The starting design is a nanobody directed at a PIN domain-containing protein from the Parcubacteria group.

Target: MSYLLDSNILIDFLNGHKETYAWVADQRKAGSILKISFVSRIEVLSLSELKDSQIKQIEDFLNTFDMNPFVSLDILGTAAALRRKKLLTLGDATIAATAIVGRMTLVTNDKKMLKVAKELVPVLSV

Starting nanobody: QVQLQESGGGLVQAGGSLRLSCAASGSVSSISASGWYRQAPGKQREFVAISGILRTEYAGSVKGRFTISRDNAKNTVYLQMNSLEPEDTAVYYCNVGVGSNNYWGQGTQVTVSA

A model of the two together, with the target as the first chain:
């Protein structure tokens, strides 16, 4: 099973949220493929007031997920199509497009993302 | 591969304190998160504390009494337990996220007598 984790899931993990921690641990034990978009890497590392030691720890954490630093034309086109509907921000549209093109389950606790993406790709909240 | 060994459990009277240690050995790289869970006889394993990179969360029943901490030089996670109550009696397990894996210790018994 392949999952694409939205930024809020990664942030919840970093904040020690028990449900998110347990879910990630269970998926890794099961051998699930956990992926992130480059958008999520930017958003997580953009948190205000991070200390240098925290940045290093977060980078190490993010590096444990699969992430292609190069974005395919299919993802760009799909994100643009979602943007034309004016329902999602550029970041959210790019994350959703990554899940759609990659045929992954999108994992998010954002209610807007759940509502919009469920019509296009499997979605899961934690 | 990482192995975890808990220690520091034992018998203590109510109101007392214990410090649990969880020493990680093997191929220990960057620890992404660490936590403590406990399981009383006949009950499900329950969350005690998780230390994430940004924040730590505690179960409501232990908040203010228990403190999780870590010594990165020793690859050891600690749980300081103060003001212990008989209801804290359980086997305590540590869980540590290293790389793409999570590891469990074998557990250490904590018994709090009235």
């Amino acid at each position: 099973m392949s999952y694409l984790l939205d930024s809020n899931i990664l942030i919840d993990f970093l904040n020690g949220h028990k449900e998110t921690y347990a879910w990630v641990a269970d998926q890794r034990k099961a051998g699930s493929i956990l992926k992130i978009s480059f958008v999520s890497r930017i958003e997580v590392l953009s948190l205000s007031e991070l200390k240098d030691s925290q940045i290093k720890q977060i980078e190490d954490f993010l590096n444990t997920f699969d992430m292609n630093p190069f974005v395919s034309l299919d993802i760009l086109g799909t994100a643009a199509a979602l943007r034309r509907k004016k329902l999602l921000t550029l970041g959210d549209a790019t994350i959703a497009a990554t899940a759609i093109v990659g045929r992954m389950t999108l994992v998010t606790n954002d209610k807007k993302m759940l509502k919009v993406a469920k019509e296009l790709v499997p979605v899961l909240s934690v | 591969q990482v192995q975890l060994q808990e220690s520091g459990g034992g018998l203590v009277q109510a109101g007392g304190s214990l410090r649990l240690s969880c020493a990680a050995s093997g191929s220990v790289s960057s620890i992404s998160a660490s936590g403590w869970y406990r399981q009383a006889p006949g009950k499900q394993r329950e969350f005690v504390a998780i230390s994430g990179i940004l924040r730590t969360e505690y179960a409501g029943s232990v908040k203010g009494r228990f403190t999780i901490s870590r010594d990165n030089a020793k690859n050891t996670v600690y749980l300081q337990m103060n003001s212990l109550e008989p209801e804290d009696t359980a086997v305590y397990y540590c869980n540590v996220g290293v790389g793409s894996n999570n590891y469990w210790g074998q557990g250490t018994q904590v018994t709090v007598s009235a």

All structures and binding outcomes here are computed predictions, not measurements. Residues are numbered sequentially along each chain, not by an antibody scheme.

In the nanobody's CDR2, Ile53, Leu54 and Arg55 form main-chain hydrogen bonds with target Leu14. CDR1 rests against target Phe13, Tyr21, Asp60 and Phe61, while CDR3 hydrogen-bonds to target Tyr21 and Thor64.

## Mutant 1

Phenylalanine goes in place of nanobody Leu54, which packs against target Leu14. Versus the starting design, the mutant is predicted to bind far worse. No reliable pose emerges, perhaps because the ring is too bulky here.

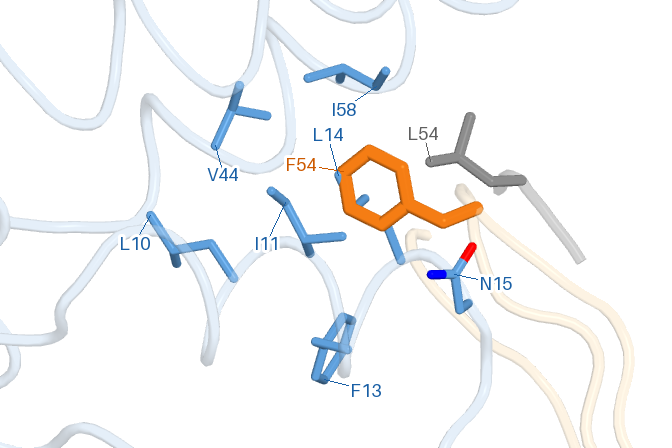
Phenylalanine (orange) in place of Leu54 (gray), overlaid on the earlier pose near target Leu14 and Ile58 (blue). In every panel, a dashed line is a polar contact in that particular model; the discussion ignores those that don't recur across predictions.

## Mutant 2

Arginine goes in place of Ser100, which hydrogen-bonds to the backbone of target Thr64. Think of this as a large upgrade to predicted binding, and it is carried forward. Arginine keeps that bond, packs against Thr64 and forms a salt bridge with target Asp66. Its length and positive charge likely explain the gain.

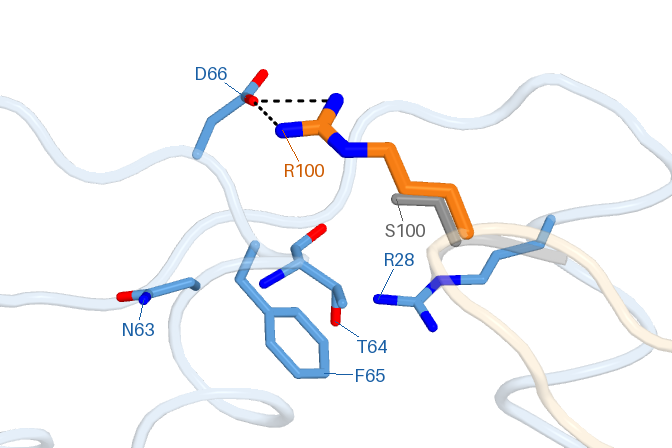
Arginine in place of Ser100, with target Thr64 and Asp66.

## Mutant 3

This mutant has histidine in place of Ile53 and phenylalanine in place of both Leu54 and Asn95. The first two original residues touch target Leu14, and Asn95 hydrogen-bonds to target Tyr21. In sum, the trio is a large predicted setback. The pose is uncertain, and the effects cannot be separated, although Phe54 already fares badly alone.

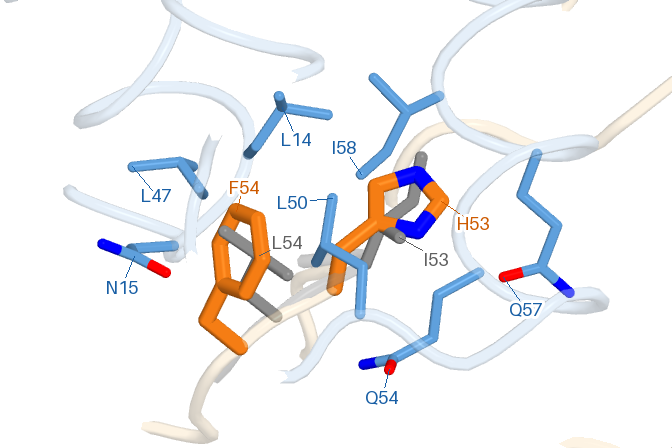
Histidine in place of Ile53 and phenylalanine in place of Leu54, with target Leu14 and Ile58.

## Mutant 4

Leucine goes in place of Asn95, a hydrogen-bond partner of target Tyr21. Against the best design so far, modelled binding is far worse. Leucine still touches Tyr21, but its side chain cannot hydrogen-bond, and nanobody Gly99 loses its backbone bond to target Arg28. Both losses probably contribute.

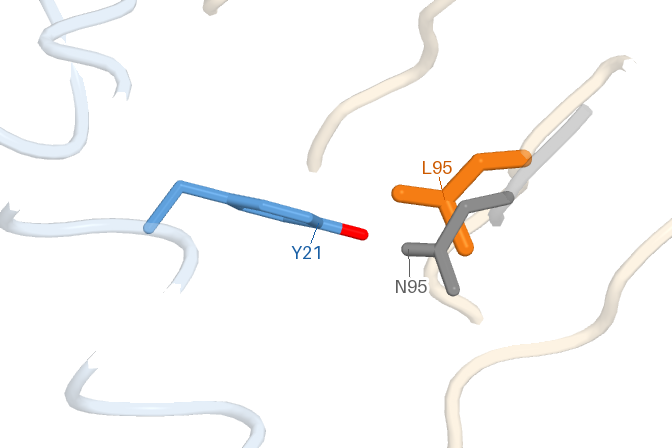
Leucine in place of Asn95, with target Tyr21.

## Mutant 5

Serine goes in place of Glu57, which lies against target Gly16. This counts as roughly neutral for predicted binding and is not kept. Serine hydrogen-bonds to the Gly16 backbone, apparently an even trade for the lost packing.

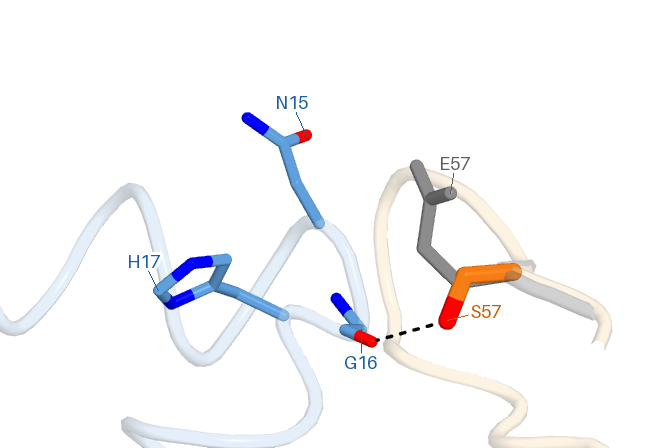
Serine in place of Glu57, with target Asn15, Gly16 and His17.

## Mutant 6

Tyrosine goes in place of Ser30, isoleucine in place of Gly52 and histidine in place of Arg100. On the target, Ser30 bonds to Asp60, Gly52 grazes Phe13, Leu14 and Gly16, and Arg100 pairs with Asp66. The computed result is a large setback. Without a dependable pose, contacts cannot show which substitution is responsible.

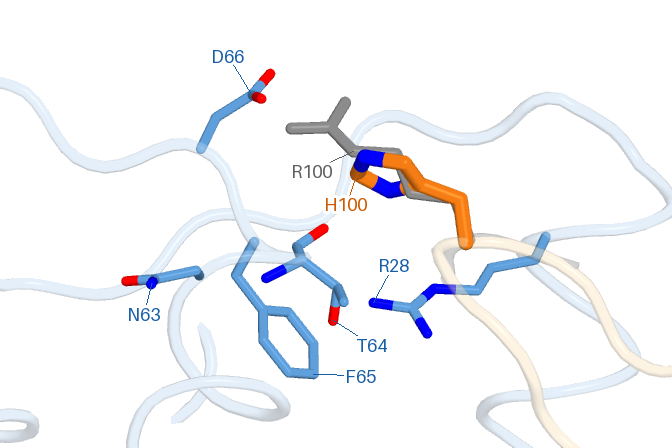
Histidine in place of Arg100, overlaid on the earlier pose near target Thr64 and Asp66.

## Mutant 7

Glycine goes in place of Ala33, which touches target Phe13 and Tyr21. The mutant is expected to bind about as well as the best design so far, and alanine stays. The backbones of nanobody Gly33 and Asn95 gain hydrogen bonds to Tyr21, possibly offsetting the loss of the methyl group and of Gly99's bond to target Arg28.

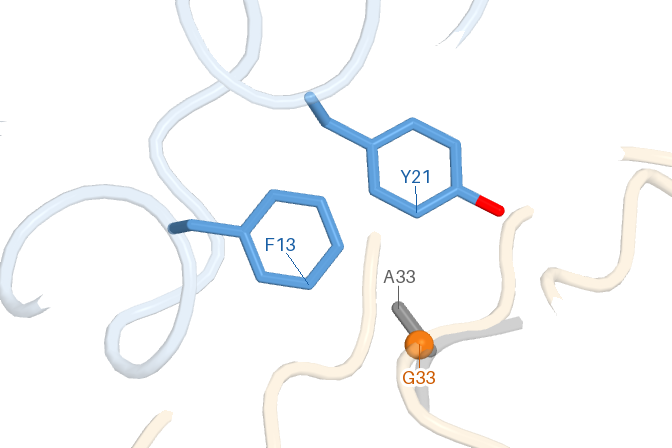
Glycine in place of Ala33, with target Phe13 and Tyr21.

## Mutant 8

Histidine alone goes in place of Arg100, which contacts target Thr64 and Asp66. Think of it as a large downgrade to modelled binding. Histidine preserves both Thr64 contacts but not the salt bridge, suggesting that the charge pair is arginine's main contribution.

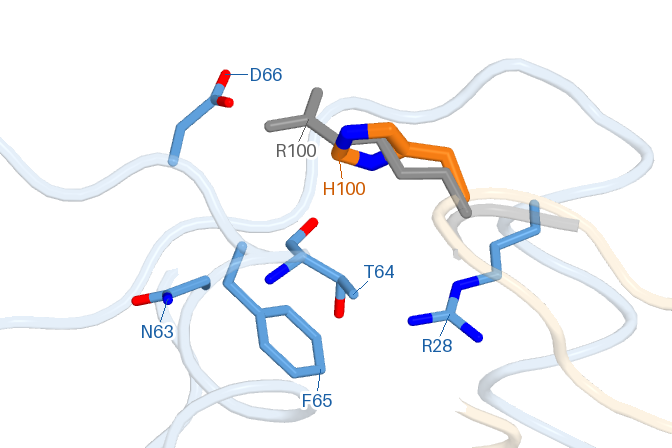
Histidine in place of Arg100, with target Thr64 and Asp66.

## Mutant 9

Isoleucine goes in place of Ser32, tryptophan in place of Leu54 and phenylalanine in place of Arg55. Ser32 touches target Phe13 and Phe61, while Leu54 and Arg55 lie against target Leu14 and Asn15 respectively. Overall, this is a large predicted setback. The nanobody has no convincing placement, possibly because of the added bulk.

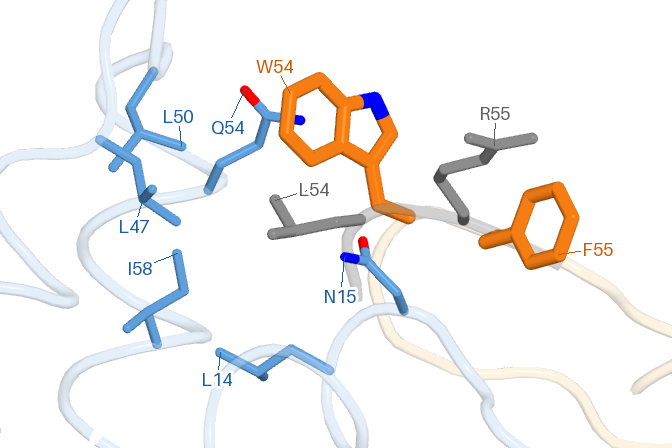
Tryptophan in place of Leu54 and phenylalanine in place of Arg55, with target Leu14 and Asn15.

## Mutant 10

Tryptophan goes in place of Arg100, the partner of target Asp66. Versus the best design so far, predicted binding is far worse. The pose is unresolved, but a bulky neutral ring cannot form the salt bridge and may also fit poorly.

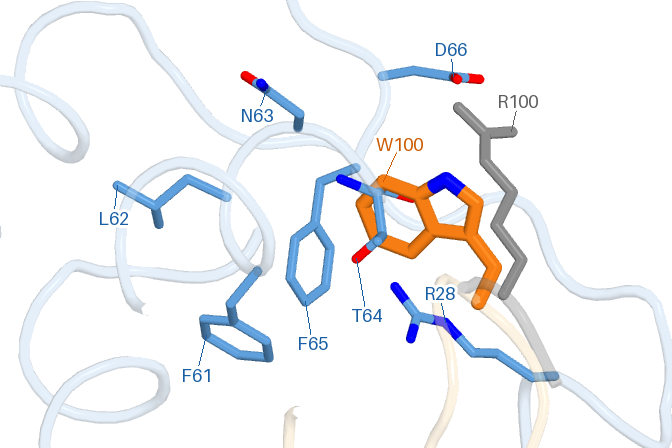
Tryptophan in place of Arg100, overlaid on the earlier pose near target Thr64 and Asp66.

## Mutant 11

Valine goes in place of Gly52, and tyrosine in place of both Leu54 and Gly99. Gly52 and Leu54 sit by target Leu14, and the Gly99 backbone bonds to target Arg28. The set amounts to a large downgrade to computed binding. No trustworthy pose results. Crowding is plausible, since all three residues grow.

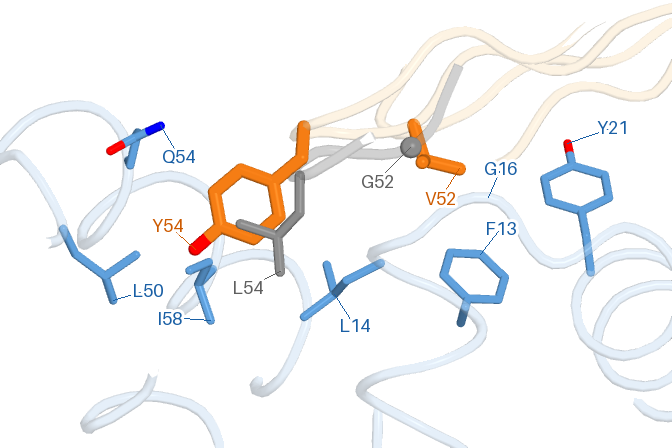
Valine in place of Gly52 and tyrosine in place of Leu54, with target Phe13, Leu14 and Ile58.

## Mutant 12

Glycine goes in place of Asn95, which packs against and bonds to target Tyr21. The predicted outcome is a setback. Glycine makes no lasting target contact, again pointing to the value of asparagine's bond. It costs less than leucine, so an unsuitable side chain may be worse than none.

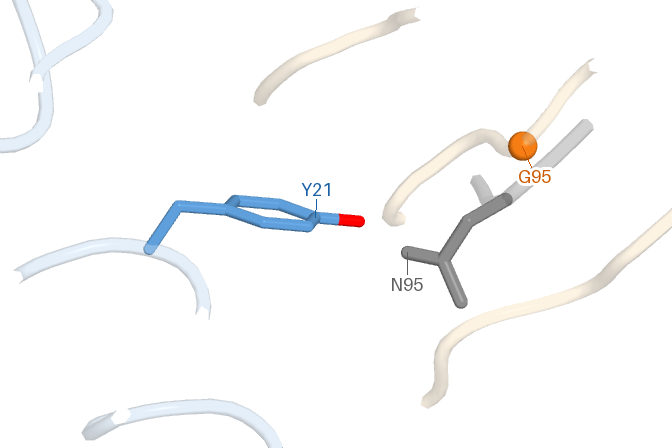
Glycine in place of Asn95, with target Tyr21.

## Mutant 13

Alanine goes in place of Ser34, glycine in place of Arg55 and serine in place of Glu57. Ser34 only brushes target Tyr21, while Arg55 and Glu57 rest on target Asn15 and Gly16 respectively. Compared with the best design so far, the mutant is predicted to bind better, and all three substitutions are carried forward.

Gly55 retains the main-chain bond to target Leu14, and Ser57 bonds to the backbone of target Gly16. Nanobody Thr56 gains a main-chain bond to target Asn15, and Leu54 now reaches target Ile58. Glycine's flexibility may let the loop settle closer, but no single substitution can be credited, and Ser57 alone is about neutral.

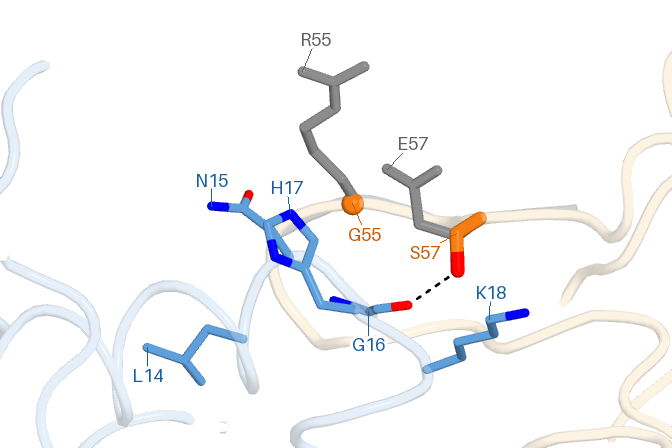
Glycine in place of Arg55 and serine in place of Glu57, with target Leu14, Asn15 and Gly16.

## Mutant 14

Leucine goes in place of Gly97, which scarcely meets target Tyr21. Think of this as a downgrade to expected binding. Leucine gains packing against target Phe13, so the contacts do not explain the decline.

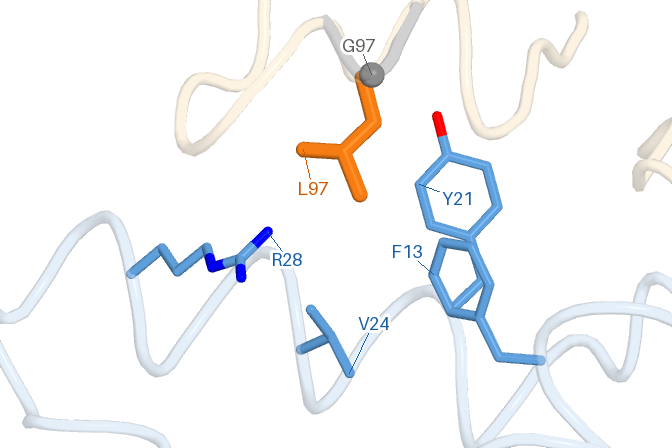
Leucine in place of Gly97, with target Phe13 and Tyr21.

## Mutant 15

Threonine goes in place of Ser32, aspartate in place of Ile53 and serine in place of Leu54. Ser32 meets target Phe13 and Phe61, and the other two cover target Leu14 and Ile58. In sum, the prediction is a large setback. No clear pose is found, plausibly because polar side chains suit that hydrophobic patch poorly.

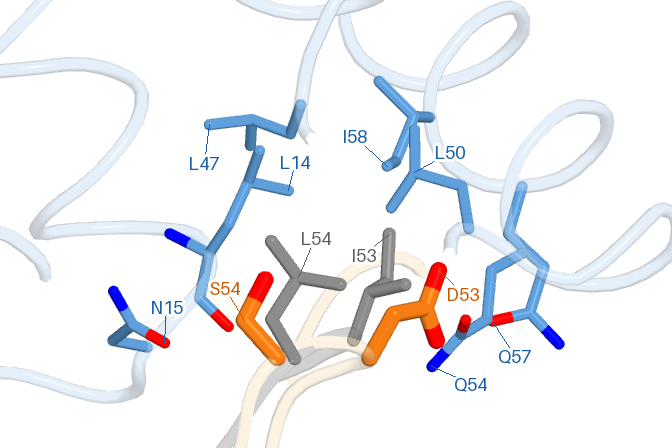
Aspartate in place of Ile53 and serine in place of Leu54, overlaid on the earlier pose near target Leu14 and Ile58.

## Mutant 16

Alanine goes in place of Leu54, which spans target Leu14 and Ile58. Relative to the best design so far, computed binding is far worse. Alanine keeps the Leu14 contacts but falls short of Ile58, probably leaving the patch underfilled.

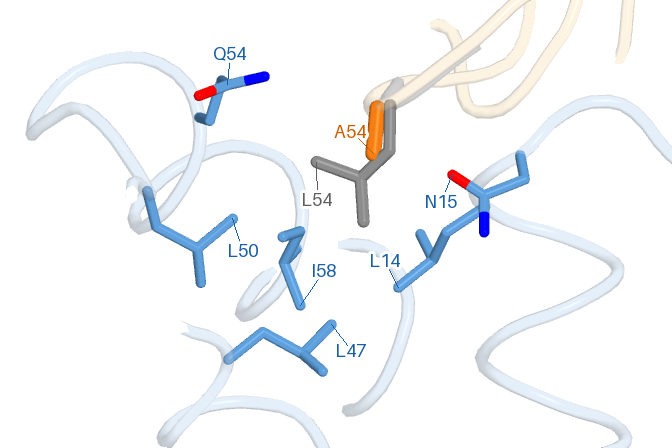
Alanine in place of Leu54, with target Leu14 and Ile58.

## Mutant 17

Phenylalanine goes in place of Ile53, which nestles among target Leu14, Gln54, Gln57 and Ile58. This is a large downgrade to predicted binding. The ring loses target Gln54 and Ile58, while nanobody Leu54 and Ser30 stop packing against target Ile58 and Asp60 respectively. Its shape likely displaces the nanobody.

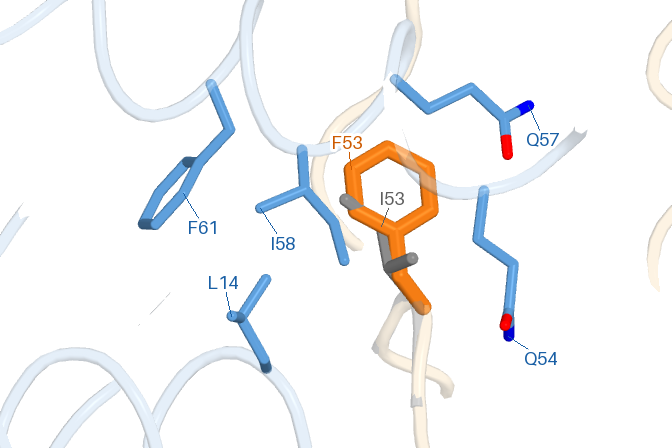
Phenylalanine in place of Ile53, with target Leu14, Gln57 and Ile58.

## What the target wants

The best design overall is mutant 13, which carries Ala34, Gly55, Ser57 and Arg100 and is predicted to bind far better than the start, with a confidently modelled interface.

Final nanobody: QVQLQESGGGLVQAGGSLRLSCAASGSVSSISAAGWYRQAPGKQREFVAISGILGTSYAGSVKGRFTISRDNAKNTVYLQMNSLEPEDTAVYYCNVGVGRNNYWGQGTQVTVSA

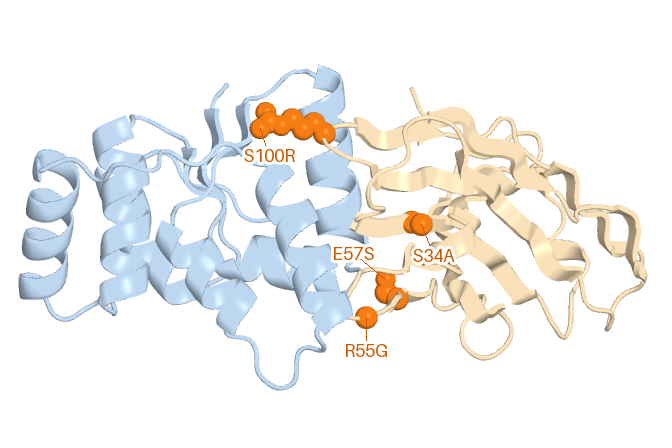
The final complex, with the target pale blue, the nanobody pale orange and the substituted side chains as orange spheres.

The predictions favor a long, positive side chain at nanobody position 100 to reach target Asp66, branched aliphatic residues at 53 and 54 to cover target Leu14 and Ile58, and asparagine at 95 to hydrogen-bond with target Tyr21. They also favor a CDR2 backbone bonded along target Leu14 and Asn15, as seen with Ala34, Gly55 and Ser57 together. Positions 33 and 57 tolerate smaller residues.

They disfavor aromatic rings at 53 or 54, alanine at 54, loss of the charge at 100 or the amide at 95, and leucine at 97. Enlarging Gly52 or Gly99 appears only in combinations, so the case for keeping those glycines is weaker.